Researcher: The target is a recombinase from Gammaproteobacteria, possibly a single domain: MDYEEYELLVEQQRVKNNQLLEQFESHLKGEKLSEKTVSKHLNNLDFYVNHYLLYEEIIEPQNGGVEEIGYFFEGWFPRKAMWSSPESVKATITVLKKFYKYLLSQGLVSLSQYSELLEVIKENKYEWTSYYQPMESGW

The starting binder is a nanobody, numbered sequentially rather than by an antibody scheme: QLQLVESGGGLVQAGGSLRLSCTASGSIYVAGWFRQGPGKEREFVAYIQVKYGITYYADSVKGRFTISRDNAKNTLYLQMNSLKSEDTAVYYCAAKVDGMILTMVWGKGTRVTVSS

Predicted starting complex, target first:
Amino acid sequence: MDYEEYELLVEQQRVKNNQLLEQFESHLKGEKLSEKTVSKHLNNLDFYVNHYLLYEEIIEPQNGGVEEIGYFFEGWFPRKAMWSSPESVKATITVLKKFYKYLLSQGLVSLSQYSELLEVIKENKYEWTSYYQPMESGW
Amino acid sequence: QLQLVESGGGLVQAGGSLRLSCTASGSIYVAGWFRQGPGKEREFVAYIQVKYGITYYADSVKGRFTISRDNAKNTLYLQMNSLKSEDTAVYYCAAKVDGMILTMVWGKGTRVTVSS
Repeated sequence: MDYEEYELLVEQQRVKNNQLLEQFESHLKGEKLSEKTVSKHLNNLDFYVNHYLLYEEIIEPQNGGVEEIGYFFEGWFPRKAMWSSPESVKATITVLKKFYKYLLSQGLVSLSQYSELLEVIKENKYEWTSYYQPMESGW
Repeated sequence: QLQLVESGGGLVQAGGSLRLSCTASGSIYVAGWFRQGPGKEREFVAYIQVKYGITYYADSVKGRFTISRDNAKNTLYLQMNSLKSEDTAVYYCAAKVDGMILTMVWGKGTRVTVSS
């Protein structure tokens, strides 16, 4: 598969992802969050599902939880998000938990997948936030 | 191929202002400004996510610099106020465009010199 064909498949998946993000946006607005808070959540989630999960292969959001979240916070995010901080890590963890709970409610992930994601977060959250440093050579 | 062209660099006195522009040949998805001062490594300055309107700034420029965009012109701006000698650097814009989100494209840079 050449690079142009791969980019087309990435854009096709990004269209699907953006439709899901619009549904999730409506869900968040139903929770009485401010527009600014919703925008921050969607920006952080967009970075995960559209930038990270599509970086070297096409990973659908429902498949991108448990197996990918560690690689994201431990490697990819500090290399690629030079603007990031412990606070942005905490905010991204928050929206990932909300998002995968939403996917559970939509039948897109199983209870066991969601429960395992929460366990991975619980086991690693302290290390991901307390020692976080973005790399200067990213972006 | 996507191209980015910076303009607006120059010589300015400390305390002054300058506006940098970066024009892209395609629709911008995310973009940012970076700079490299004499003898220093390239550092992050500002970031914008176009769809959600979210911006981030390096601590050293918060409150003084503003990133913005004109989507009709595919142009980014960096408004730099209250300039300091440490802001002296070559400024680079970088962007990802719709349809090619895997590739970050860099401009050639524009020089900003802040004299005391």

Where does it sit?

Modeller: On a mostly helical surface. Binder Tyr29, Tyr52 and Ile54 lie along target Ser39 to His51, binder Phe34, Phe44 and Tyr47 gather around target Met82 and Trp83, and binder residues 98 to 103 reach the target's N-terminal helix. All structures and outcomes here are computed, with no measured affinities behind them.

Researcher: The first round is G99K, at a glycine whose backbone hydrogen-bonds to target Glu11. Does binding improve on the baseline, our best design so far?

Modeller: No, predicted binding declines sharply, and the binder has no reliable placement. The loop may need glycine's small size or flexibility.

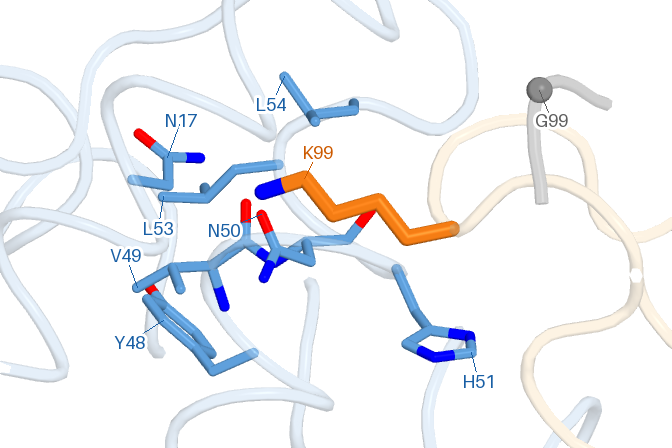
G99K laid onto the earlier pose near target Asn17, Asn50 and His51, with the old residue gray, the new orange and the target blue. Each close-up shows one of several predicted models, with close polar atoms joined by dashes; the description keeps to bonds found in a majority of the models.

Researcher: Binder Gln49 rests on target Asn43 and hydrogen-bonds to Asp46. Would Q49G leave binding unaffected?

Modeller: Essentially yes, in the prediction, so the baseline stays. Glycine only grazes Asn43 and the pose shifts. Binder Lys51 gains bonds to target Asn18 and Asp46, perhaps offsetting losses such as binder Asp98's salt bridge to target Arg14.

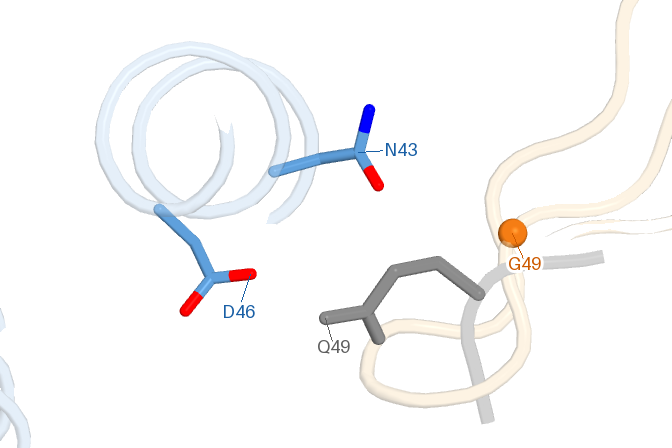
Q49G beside target Asn43 and Asp46.

Researcher: How would you label I54A/K96Y/M100V? Binder Ile54 contacts target Ser39, Lys40 and Asn43, Lys96 hydrogen-bonds to target His51, and Met100 brushes target Glu7 and Glu11.

Modeller: Strongly beneficial, as predicted binding goes, and it becomes the baseline. In a shifted pose, Ala54 keeps the same partners. Tyr96 lies against target Lys80 and Met82, hydrogen-bonding to the Lys80 backbone. Val100 meets target Tyr6, Glu7 and Val10, with a backbone hydrogen bond to Arg14. Added packing plausibly helps, though no single mutation can be credited.

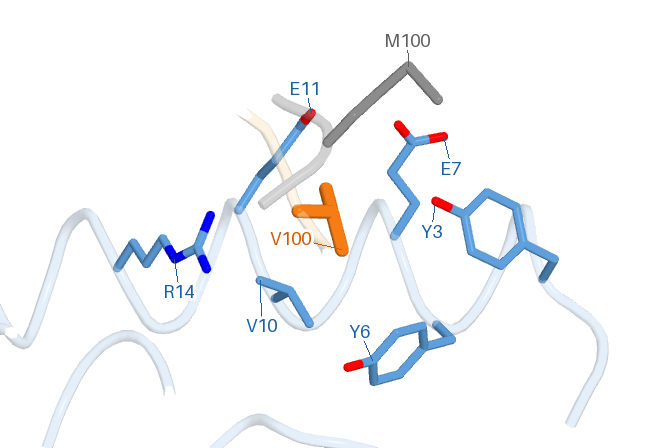
M100V among target Tyr6, Glu7, Val10 and Arg14.

Researcher: What affinity change is expected for Y29A/Y52H/L102F? Binder Tyr29 and Leu102 both contact target Phe47 and His51, Tyr29 hydrogen-bonds to target Asp46, and Tyr52 covers target Ser39, Leu42 and Asp46.

Modeller: A large predicted decrease. No dependable pose emerges, possibly because several supports along one target helix change together.

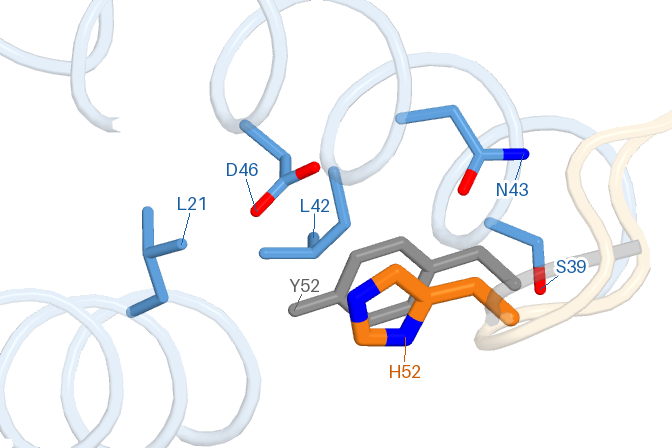
Y52H near target Ser39, Leu42 and Asp46.

Researcher: Binder Gln49 now touches and hydrogen-bonds to target Asn43. How does Q49G affect the favourability of binding here?

Modeller: It goes up in the model, and Gly49 joins the baseline. Glycine hardly reaches Asn43, but binder Tyr52 now settles against it. The same mutation was neutral earlier, so its value seems to depend on the surrounding residues and pose.

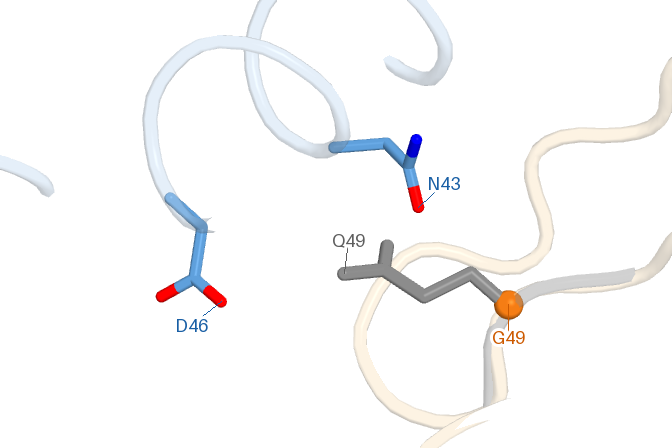
Q49G with target Asn43 and Asp46.

Researcher: Binder Ala54 sits against target Ser39, Lys40 and Asn43. Does A54R improve binding?

Modeller: No, predicted binding falls steeply. Arginine still contacts Lys40 and Asn43, but puts a positive charge beside the lysine, and binder Tyr52 loses its backbone hydrogen bond to target Ser39. Repulsion and bulk are likely causes.

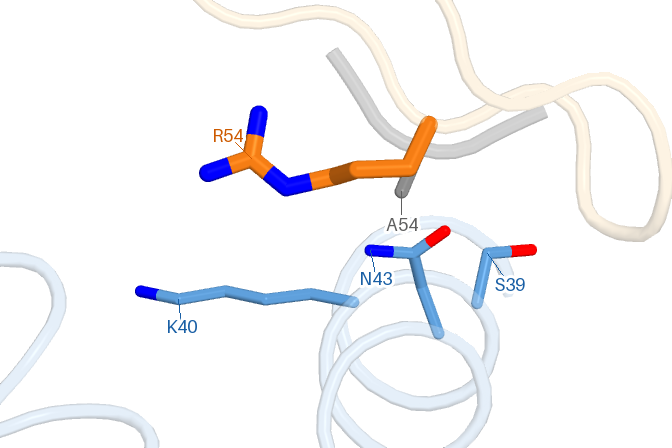
A54R facing target Ser39, Lys40 and Asn43.

Researcher: Binder Thr55 only skims target Lys40. Would T55R leave binding unaffected?

Modeller: Yes, computed binding is about the same, and threonine stays. Arginine also just skims Lys40, so its charge probably lies too far out to matter.

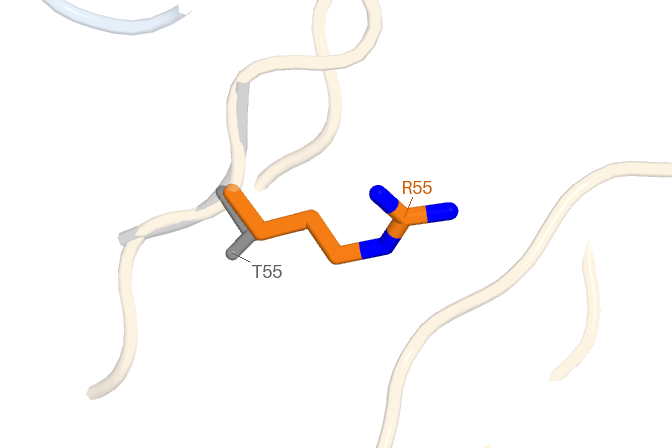
T55R, with no target residue close enough to draw.

Researcher: Is Y29V/A31V/L102H beneficial, detrimental or neutral? Binder Tyr29 holds target Asp46, Phe47 and His51, Ala31 grazes target Met82, and Leu102 contacts target Phe47, His51 and Trp76.

Modeller: Detrimental, by prediction. The pose shifts, Val29 has no lasting contact, Val31 meets target Met82, and His102 moves to target Tyr55 and Lys80. The new contacts apparently cannot make up for leaving the aromatic patch.

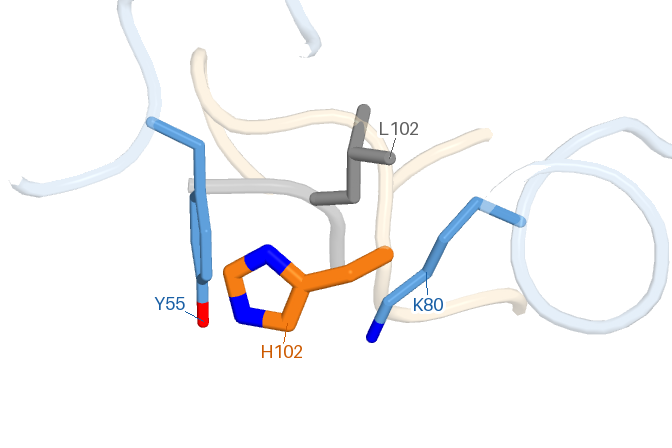
L102H near target Tyr55 and Lys80, with the old binder laid onto the new pose.

Researcher: Binder Gly99 and Val100 make backbone hydrogen bonds to target Arg14, Val100 also contacts target Tyr6, Glu7 and Val10, and Met104 touches target Met82. What should G99S/V100G/M104K do to affinity?

Modeller: A large decrease is expected. Ser99 disengages, Gly100 scarcely reaches Arg14, and Lys104 turns to target Gly138 and Trp139. A loosened hold on the N-terminal helix may be responsible.

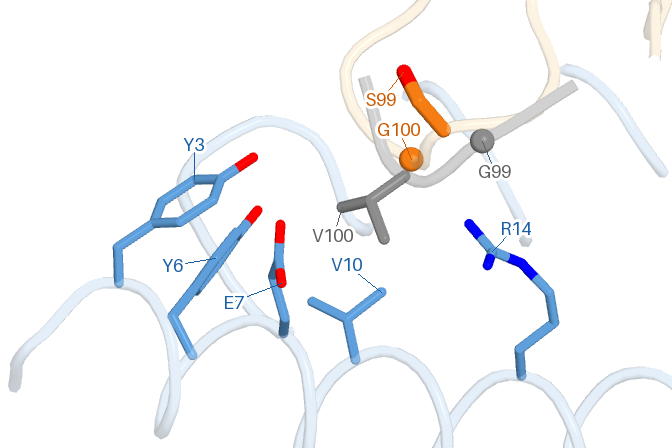
V100G and G99S by target Tyr6, Glu7, Val10 and Arg14.

Researcher: How does Y47W/Y52E/L102Q affect favourability? Binder Tyr47 contacts target Asn43, Met82 and Trp83, Tyr52 lies along target Ser39 to Asp46, and Leu102 occupies the aromatic patch.

Modeller: Modelled favourability goes far down. In a shifted pose, Trp47 retains only target Trp83, while Glu52 and Gln102 find no stable partners. Glutamate may be repelled by target Asp46, and polar glutamine probably suits the patch poorly.

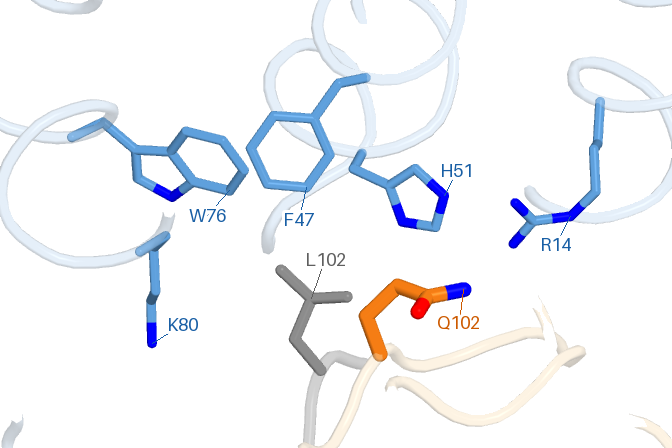
L102Q near target Phe47, His51 and Trp76.

Researcher: Would Y47F leave binding unaffected? It removes the hydroxyl from that binder tyrosine, which hydrogen-bonds to target Asn43.

Modeller: Yes, predicted binding is essentially unchanged, and the baseline stays. The new ring keeps target Trp83 but loses Asn43 and Met82, suggesting that the hydrogen bond is dispensable.

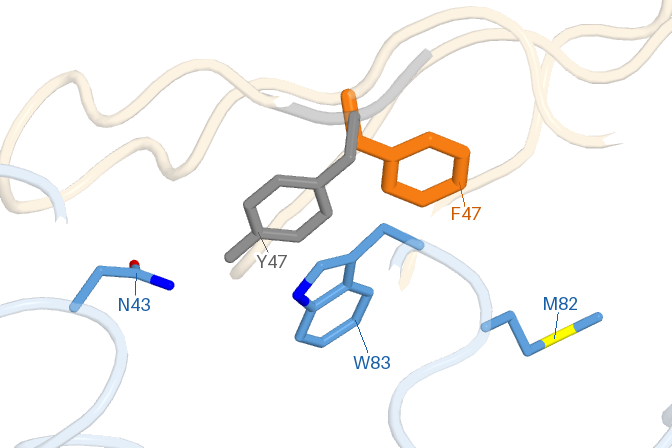
Y47F beside target Asn43, Met82 and Trp83.

Researcher: Binder Tyr52 covers target Leu42, Asn43 and Asp46, with a backbone hydrogen bond to Ser39. Does Y52I improve binding?

Modeller: No, it declines in the model. Isoleucine touches all of these but lacks the hydrogen bond, and binder Lys51 loses its bond to target Asn18. The flat ring may position this loop better than a branched chain.

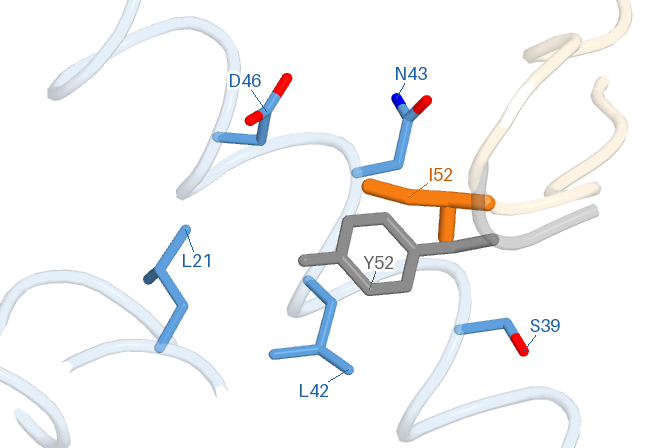
Y52I against target Ser39, Leu42, Asn43 and Asp46.

Researcher: Which label fits A31F/K51Y/A95Y? Both binder alanines graze target Met82, while Lys51 hydrogen-bonds to target Asn18 and forms a salt bridge with Asp46.

Modeller: Strongly detrimental in the prediction. Tyr51 holds no steady contact, and the rings at 31 and 95 still only graze Met82. Losing lysine's polar bonds is a plausible cause, though the added bulk could also disturb the nanobody.

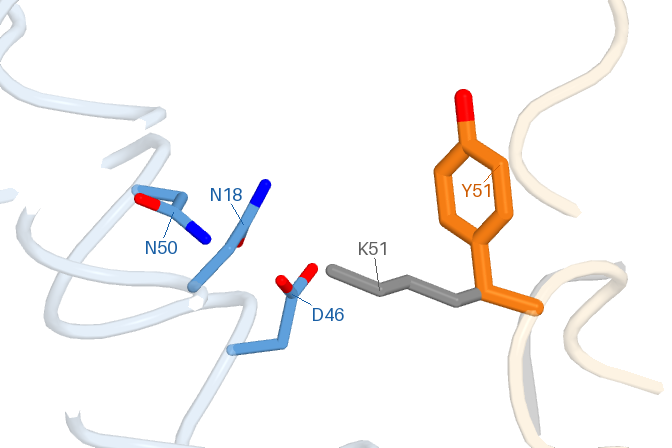
K51Y near target Asn18, Asp46 and Asn50.

Researcher: What affinity change is expected for V30G/V100A/M104I? Binder Val30 brushes target Met82, Met104 rests on it, and Val100 contacts target Tyr6, Glu7, Val10 and Arg14.

Modeller: A predicted increase, making this the baseline. Gly30 has no stable contact, Ala100 keeps all but Tyr6, and Ile104 stays on Met82. Binder Tyr56 gains hydrogen bonds to target Asn43 and the Lys40 backbone, and binder Ala94 reaches Met82. Smaller side chains may together allow closer seating.

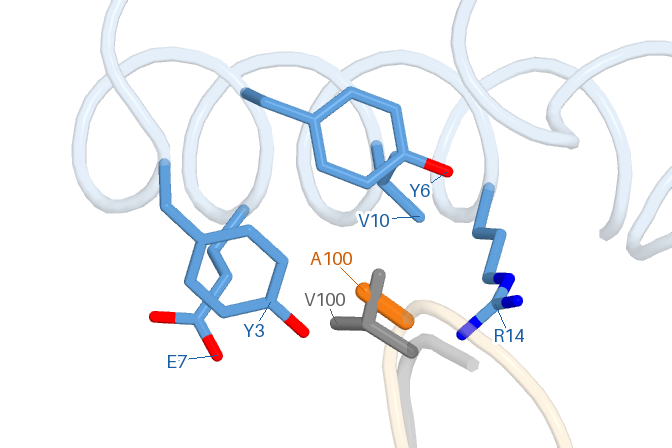
V100A by target Glu7, Val10 and Arg14.

Researcher: How does favourability respond to Y29E/G32P/L102W? Binder Tyr29 and Leu102 share target Phe47 and His51, Tyr29 bonds to target Asp46, and Gly32 skims target Met82.

Modeller: It is predicted to drop greatly. Glu29 hardly reaches His51, Trp102 keeps only His51, and Pro32 contacts Met82. Uncovering Phe47 and placing an acid near Asp46 may both hurt, and proline could strain the backbone.

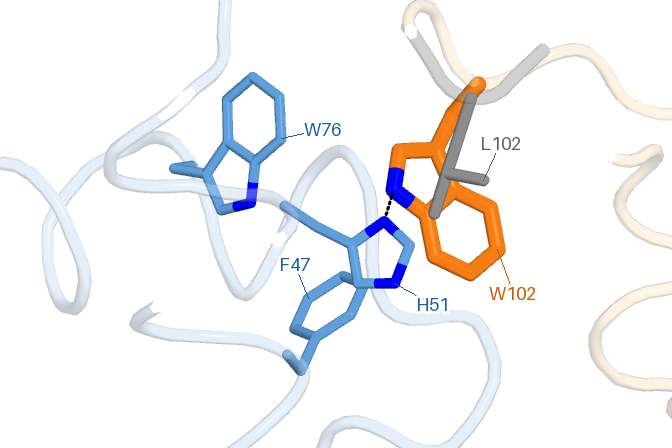
L102W beside target Phe47, His51 and Trp76.

Researcher: Does Y52I/A94I/G99Q improve binding? Binder Tyr52 spans target Ser39 to Asp46, Ala94 touches target Met82, and Gly99's backbone bonds to target Arg14.

Modeller: No, computed binding declines. Ile52 keeps the packing, Ile94 adds target Trp139, and Gln99 bonds to target Arg14 and His51. However, the Ser39 hydrogen bond goes and binder Tyr29 loses its contacts, which probably outweighs the gains.

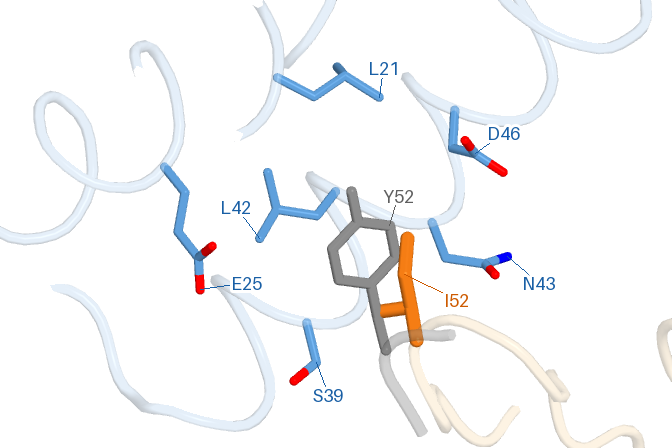
Y52I among target Ser39, Leu42, Asn43 and Asp46.

Researcher: Would G32K/Y96N/G99S leave binding unaffected? Binder Gly32 skims target Met82, Gly99 bonds to target Arg14, and Tyr96 lies on target Met82 and Trp83, hydrogen-bonding to the Lys80 and Met82 backbones.

Modeller: No, binding is expected to drop. Lys32 reaches target Met82 and Trp139, Asn96 keeps only its Met82 packing, and Ser99 merely brushes target His51. The lost hydrogen bonds likely contribute.

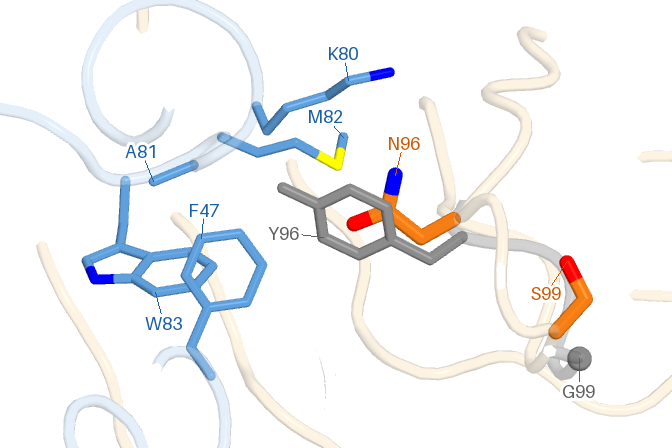
Y96N and G99S with target Lys80, Met82 and Trp83.

Researcher: What label does A100P/T103I/I104A get? Binder Ala100 contacts target Glu7, Val10 and Arg14, Thr103 has no regular partner, and Ile104 touches target Met82.

Modeller: Neutral, by prediction, so the baseline stays. Pro100 preserves alanine's contacts, Ile103 remains unengaged, and Ala104 trades Met82 for target Trp139, apparently an even exchange.

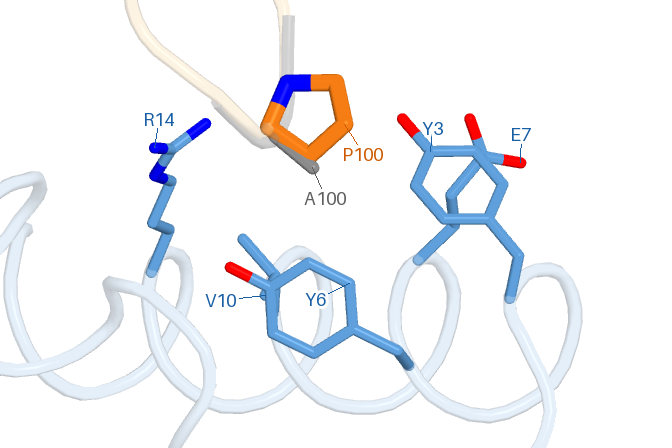
A100P near target Glu7, Val10 and Arg14.

Researcher: Which design ranks highest overall?

Modeller: The one carrying V30G/Q49G/I54A/K96Y/M100A/M104I, with a confidently modelled interface and far better predicted binding than the start: QLQLVESGGGLVQAGGSLRLSCTASGSIYGAGWFRQGPGKEREFVAYIGVKYGATYYADSVKGRFTISRDNAKNTLYLQMNSLKSEDTAVYYCAAYVDGAILTIVWGKGTRVTVSS

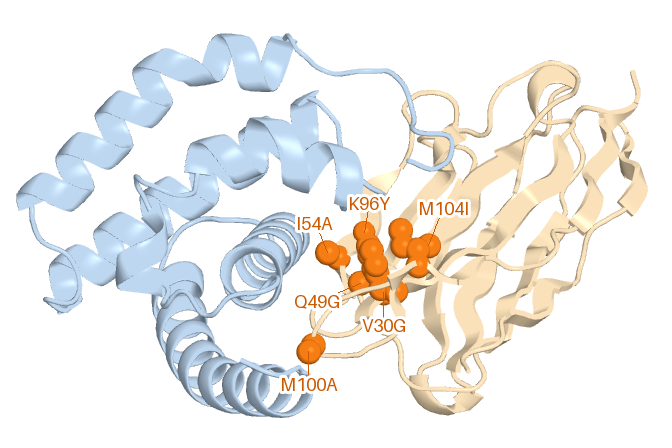
The final complex, target pale blue and binder pale orange, with side chains that differ from the start as orange spheres.

Researcher: What does this target want from a binder?

Modeller: Along the target helix from Ser39 to His51, the predictions favour binder tyrosines at 29, 52 and 56, which combine packing with hydrogen bonds. They also favour Lys51 paired with target Asp46, Leu102 on target Phe47 and His51, and small residues at 49 and 54.

Around target Met82 and Trp83, they favour binder aromatics at 34, 44, 47 and 96, with tyrosine or phenylalanine serving equally at 47. Against the N-terminal helix, they favour binder Gly99 followed by a compact nonpolar residue such as alanine or proline, with both backbones bonding to target Arg14.

They argue against arginine at binder position 54, beside target Lys40, and against lysine at 99 or isoleucine at 52. Acids at 29 or 52 and polar or aromatic replacements for Leu102 also look unfavourable, though that evidence comes only from combined mutations.